A minibinder against mitochondrial peptidyl-tRNA hydrolase 2

The starting design is a 65-residue minibinder with two main helices, and it has no well-defined place on its target, mitochondrial peptidyl-tRNA hydrolase 2 from Apocrita. All structures and binding changes here come from computer predictions, and none is measured.

Target sequence: MGELLSRLVYLIKNGMPKEPYKMVLVVRTDILMTKGKVASQCSHAAVECFSKSSKNIMQKKNVESWMFLGQPKIVLKINSEDSIIKLSDDAKKIGLVTSLIRDAGRTQLEPGTISVLGIGPGPNRLIDKITSHLKLL

Starting design: DILDKFTREDVKKLIDALELVQEAYRKAGPDSPRSAHLKKDIKELREFLEKIKKRKGFDDLKISQ

This is the structural model for those sequences.
């Protein structure tokens, strides 16, 4: 109740969401990752996106709206380092929070390998502009 | 008491918020983790709205199912 009440107070004052919100997690499929690794890297991306967004006053409405709507997350796939980097740049240009997750080299990946990109949370309308060509993982 | 600070307009916005969460719940599908989270929030929001309506005398304001 306390967390939900605080969120409701904020949204009543700053505007209730009138459109859907999501976070997108983009997984590279051109590198070999076990199911457990994909899960852990996606988790890292989601936490980092939430943390970055929560620290940015310009993102507070996105965070609170997304949380209120049930924190929807969509996992997509992409097949190259160049493409995931360009996607990250495109998301930044339209004002979305991003998180490029680089592996620390403790498991299947070489150190510094980009594995997952987190985008958002933000309005579906904005996120779809840059992700609509990607397929679900 | 925080309930005393809610205006009639605030309660209408809360009812609108409940309708948004209920719509999101219907779209999420029954087996998703999002659906479980939304179901909990729907319950909590309904209980909160009942308390405010009773406390403030806004019984004429209807809550959709």

Each step makes one or more replacements in the binder and is compared with the running best, initially the starting design.

Once D41N is made, the binder is predicted to grip the target about as tightly as the running best does. Swapping an acid for an amide in the second helix removes a charge but leaves the binding position unsettled, and the replacement is not kept.

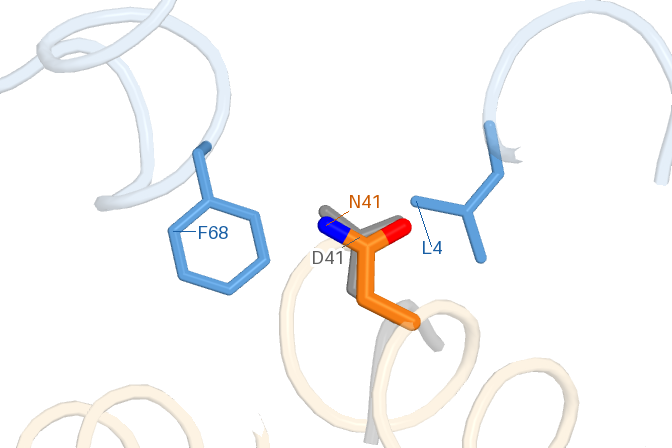
D41N near target L4 and F68, with the old side chain gray, the new one orange and target residues blue. Only one of the repeated predictions is pictured each time, with dashes for its possible hydrogen bonds; the text counts only contacts that most of the models share.

In the R34V variant, the binder's predicted hold is weaker. A long, charged side chain in the second helix becomes short and branched. Neither version docks convincingly, so no contact accounts for the loss.

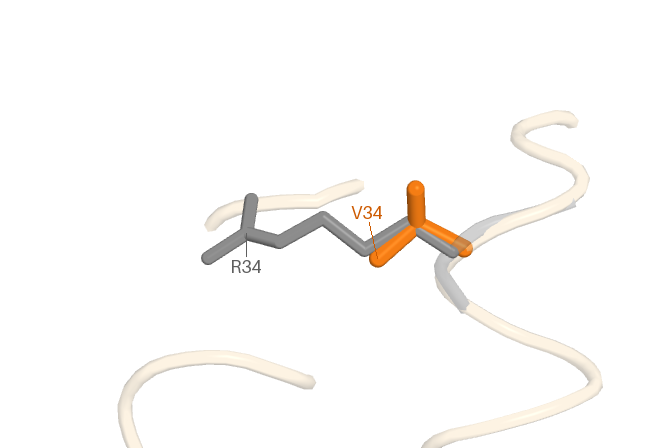
R34V, with the old binder laid onto the new pose and no target residue close enough to draw.

Judged against the running best, the K13R/R34Q/L38V variant's modelled hold is looser. It keeps a positive charge in the first helix, while the second loses a charge and some hydrophobic bulk. The placement stays uncertain, and the effects cannot be separated.

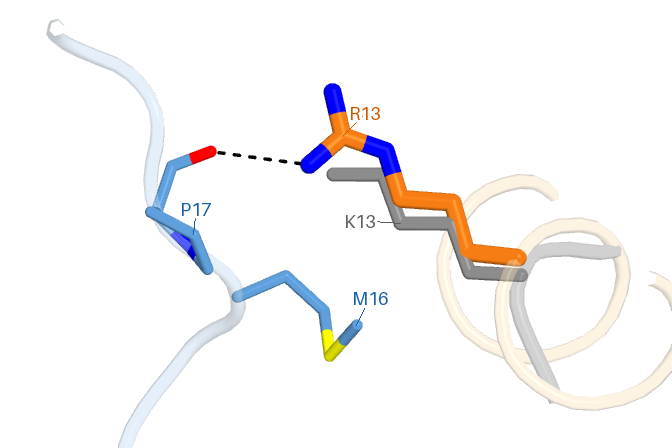
K13R near target M16 and P17, with the old binder laid onto the new pose.

Against the target, K13M/A17F/L20F makes for a worse predicted binder. The first helix gains considerable hydrophobic surface, yet no reliable interface forms, and no single replacement can be blamed.

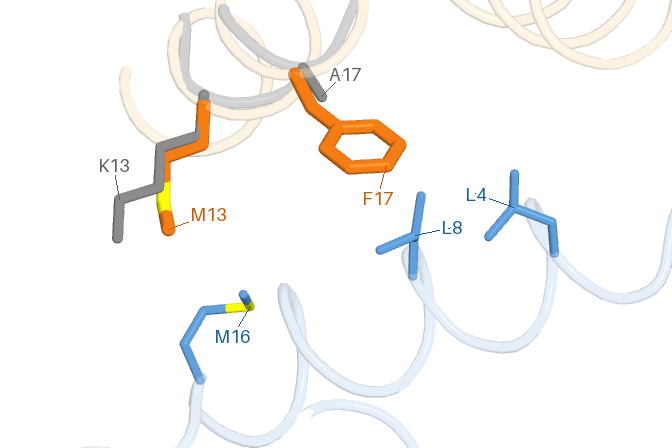
A17F and K13M near target L4, L8 and M16, with the old binder laid onto the new pose.

E44V is expected to make the design bind worse. Valine removes a charge from the second helix and suits helices less well than glutamate, but there are no dependable contacts to interpret.

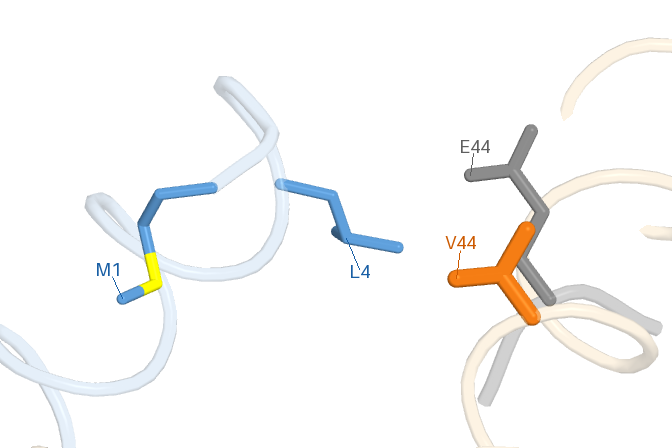
E44V near target M1 and L4.

Predicted affinity with F48L is compromised. An aromatic ring in the second helix gives way to a smaller aliphatic group, and the binder still lacks a definite site.

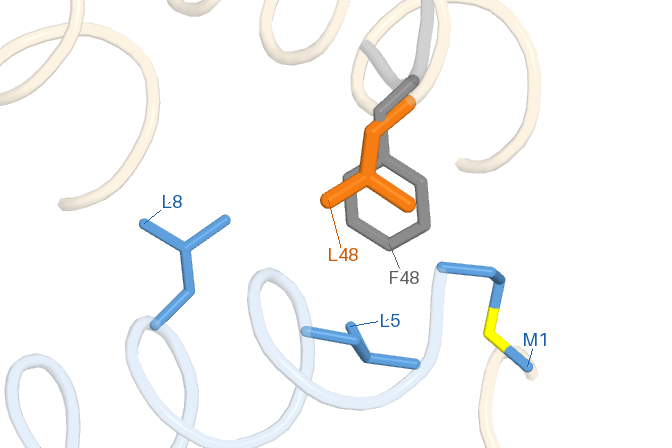
F48L near target M1, L5 and L8.

Once A17L/L20A/H37F is made, the binder is predicted to grip more loosely. Moving bulk along the first helix and adding a hydrophobic ring to the second yields no clear docking. The starting design remains the running best.

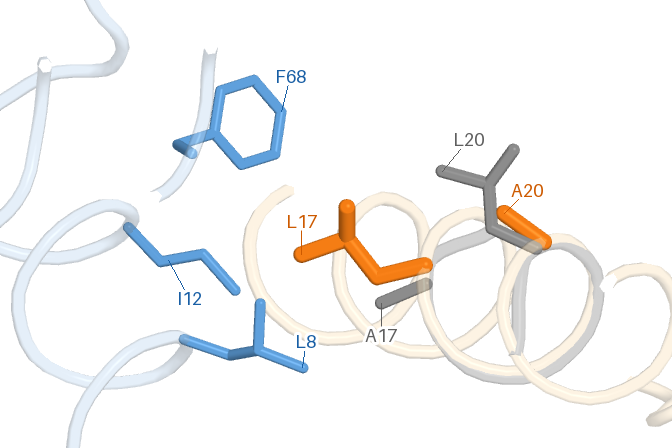
A17L and L20A near target L8, I12 and F68, with the old binder laid onto the new pose.

In the A17F variant, the modelled hold is stronger, and this becomes the running best. The binder now has a defined position, with its new ring against target L8, L11, M16, P17 and F68. Phenylalanine probably anchors the first helix in a hydrophobic patch that alanine is too small to fill. The same replacement fared worse alongside K13M/L20F, so its benefit depends on its company.

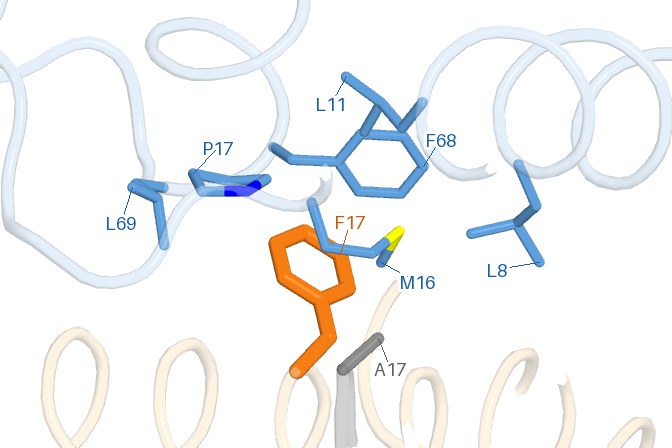
A17F among target L8, L11, M16, P17, F68 and L69.

Judged against the running best, the V21S variant's predicted hold is far looser. Binder V21, one turn from F17, only grazes target F68 and L69, yet with serine the docking becomes uncertain again. So light a contact hardly explains so large a loss.

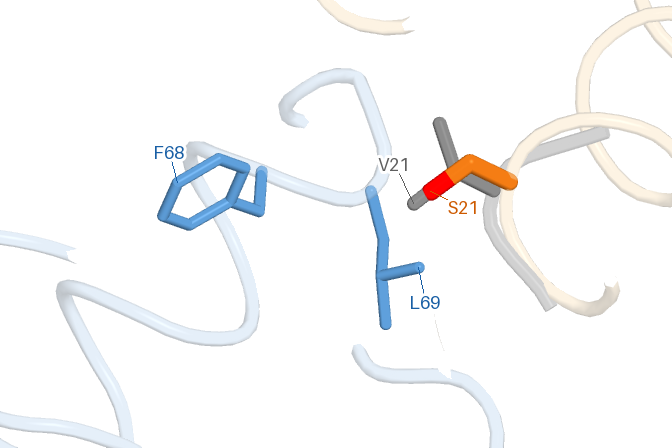
V21S near target F68 and L69, with the variant laid onto the earlier design's pose.

V21I makes for a worse predicted binder. Enlarging the side chain beside target F68 and L69 also unsettles the placement. With both a smaller and a larger residue losing, this version of the interface seems easily disturbed here.

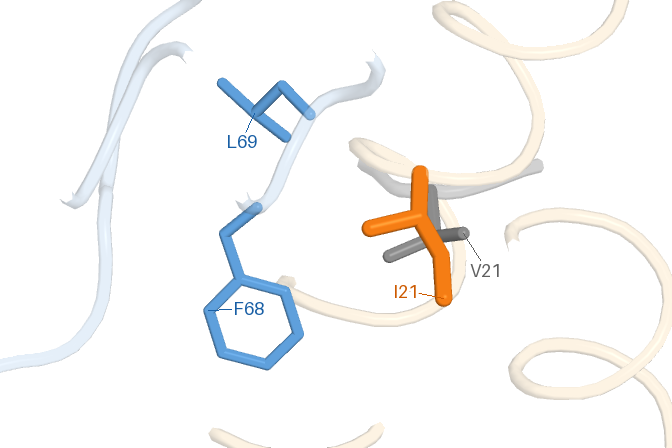
V21I near target F68 and L69.

E44A is expected to leave binding about the same, and is not kept. Binder E44 brushes target M1 and L4, while alanine brushes only L4. The acid apparently contributes little at this edge.

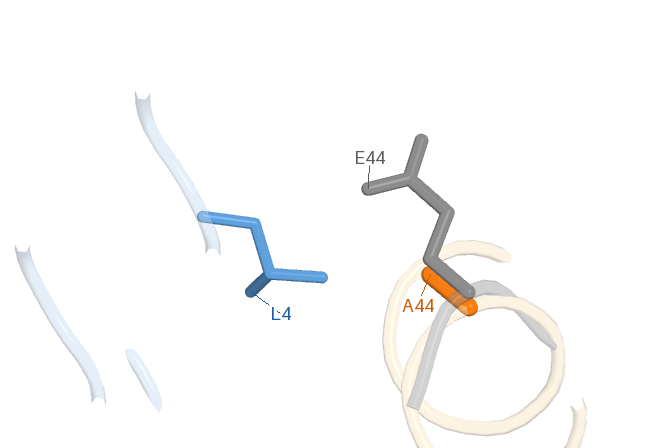
E44A near target L4.

Predicted affinity with L20I/L38K/F48H is severely compromised. In the running best, binder L20 lies against target P17, K18, E19 and L69, binder L38 against L69 and G70, and binder F48 against L5 and L8. The variant has no settled position. Putting lysine and histidine into hydrophobic contacts is a plausible cause, though neither is tested alone.

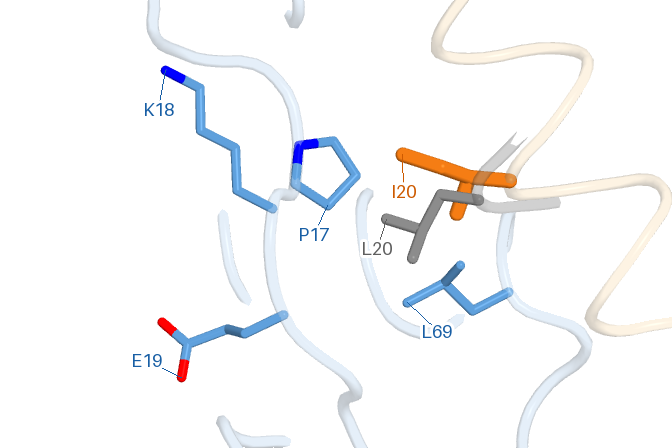
L20I near target P17, K18, E19 and L69.

Once E44V is made, now with F17 present, the binder is again predicted to grip more loosely. Valine sits more snugly on target M1 and L4 than glutamate does, and binder I2 gains target V9. However, binder I2 and F6 leave target L5, and binder A24 leaves target L69. The local gain appears to cost packing elsewhere.

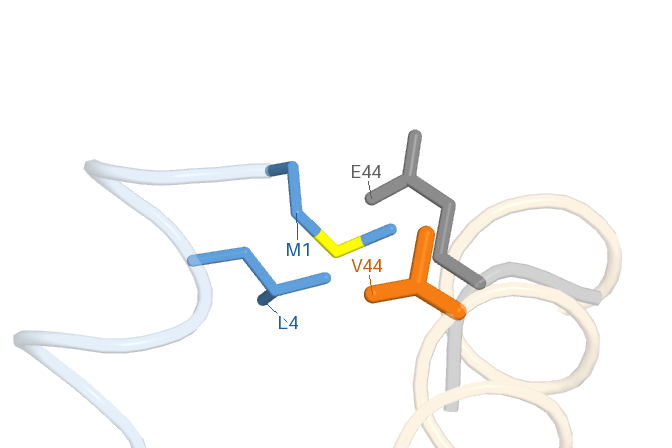
E44V against target M1 and L4.

In the L20E/V21L/F48M variant, the modelled hold is much weaker, and the defined placement is lost. Glutamate brings a negative charge near target E19 and the hydrophobic L69, which may be unfavorable. The sensitive position 21 and the ring on target L5 and L8 change too, so the cause is open.

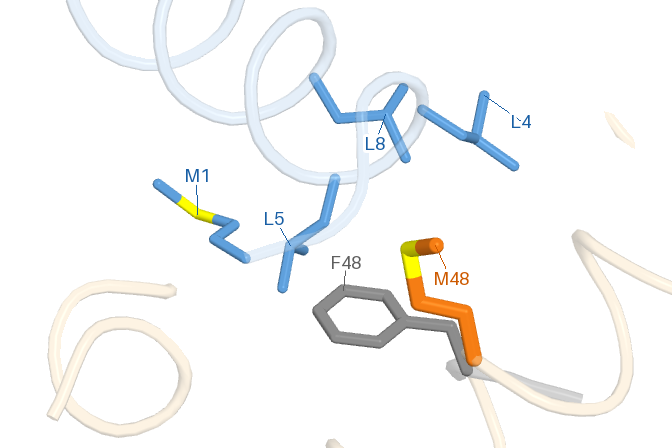
F48M near target M1, L4, L5 and L8.

Judged against the running best, the F48I variant's predicted hold is far firmer, and it is carried forward. Phenylalanine rests on target L5 and L8, whereas isoleucine rests on M1, L4 and L5. Binder E44 also settles onto target L4, and binder I2 reaches target V9. The compact, branched shape may let the helices seat better. Smaller size is no general rule, since leucine lost here in the starting design.

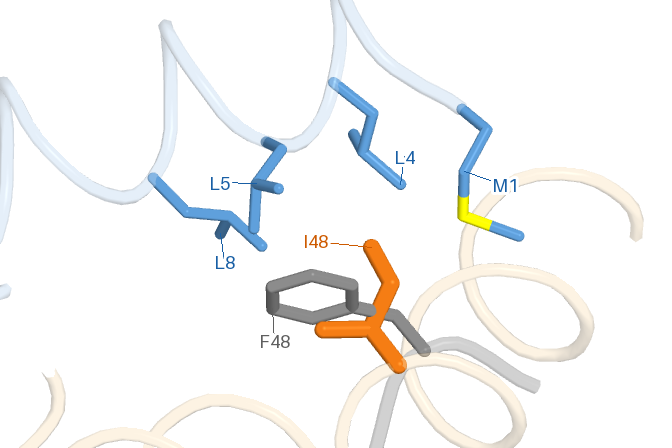
F48I near target M1, L4, L5 and L8.

Against the target, A24V/R34Q/D41N makes for a better predicted binder and becomes the running best. Binder position 24 stays on target L69, and position 34 on target G70. Where binder D41 only skims target L4 and F68, N41 forms a hydrogen bond to the F68 backbone, although binder I2 slips off target V9. An amide can donate a hydrogen bond where a charged carboxylate cannot. That may help, but the gain belongs to all three replacements, and D41N alone made little difference to the starting design.

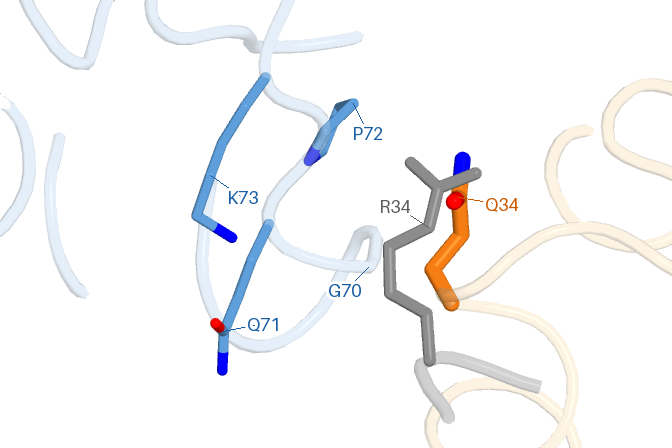
R34Q near target G70, Q71, P72 and K73.

I2F/H37Y/N41W is expected to make the design bind far worse. Binder F2 adds target V9 to the existing L5 contact. Binder H37 scarcely reaches target Q71, whereas Y37 lies on F68, L69 and G70 and hydrogen-bonds to R7 and the M67 and F68 backbones. Binder W41 keeps the F68 backbone bond and presses on target R7, L8, L11 and F68. Meanwhile, binder L3 and F6 lose target L5, and F6 also loses V9. Despite their many contacts, the large rings may displace the binder's N-terminal loop.

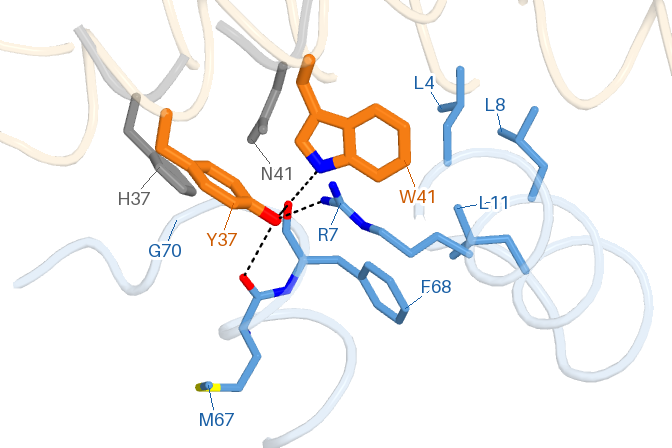
N41W and H37Y near target L4, R7, L8, L11, M67, F68 and G70.

Predicted affinity with E19A/L20F/V21S is improved, and all three are kept. Binder position 19 has no lasting target contact either way. Binder F20 covers target K18, E19 and L69 as leucine did, and S21 grazes target F68 and L69 as valine did. Elsewhere, binder Q34 gains a hydrogen bond to the target L69 backbone and contact with P72, and binder H37 meets target G70. Binder L3, F6 and K13 lose target L5, V9 and M16, respectively. A small shift toward the target loop around G70 may explain the gain. V21S was very costly alone in an earlier design, so its effect evidently depends on context.

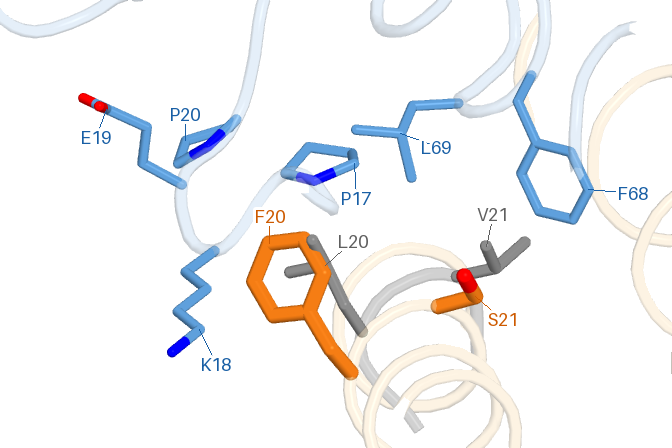
L20F and V21S near target P17, K18, E19, P20, F68 and L69.

The best design overall carries A17F/E19A/L20F/V21S/A24V/R34Q/D41N/F48I. It has a confidently modelled interface and is predicted to bind far better than the starting design.

Final design: DILDKFTREDVKKLIDFLAFSQEVYRKAGPDSPQSAHLKKNIKELREILEKIKKRKGFDDLKISQ

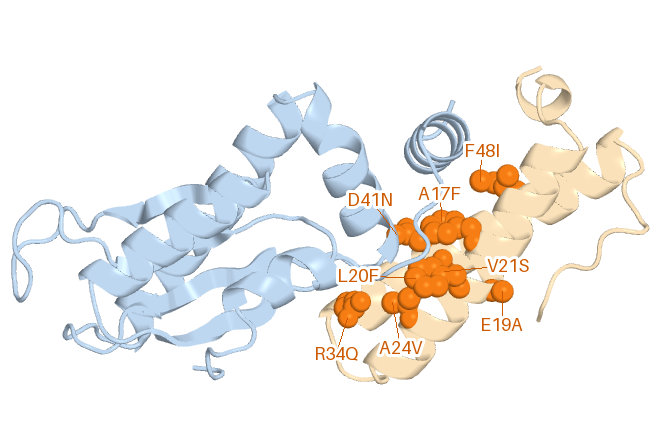
The final complex, with the target pale blue, the binder pale orange and side chains that differ from the start as orange spheres.

The predictions favor a binder that covers the target's hydrophobic surface from L4, L5, L8 and I12 across to M16, F68 and L69. The best-supported choices, each shown by a single replacement, are an aromatic anchor at binder position 17 and isoleucine at 48, against target L5. Around them, the final design uses leucines at 14, 38 and 45, a ring at 20 over target K18, E19 and L69, and I2 and F6 on target L5. Amides at binder 34 and 41 bond to the target L69 and F68 backbones, though their support comes only from combined replacements.

The predictions disfavor valine at binder 44, variants that put charged or polar groups at 20, 38 and 48, and large rings added together at 2, 37 and 41. Changes at 21 need judging together with their neighbors, and extra contact at one position is no advantage if packing elsewhere pays for it.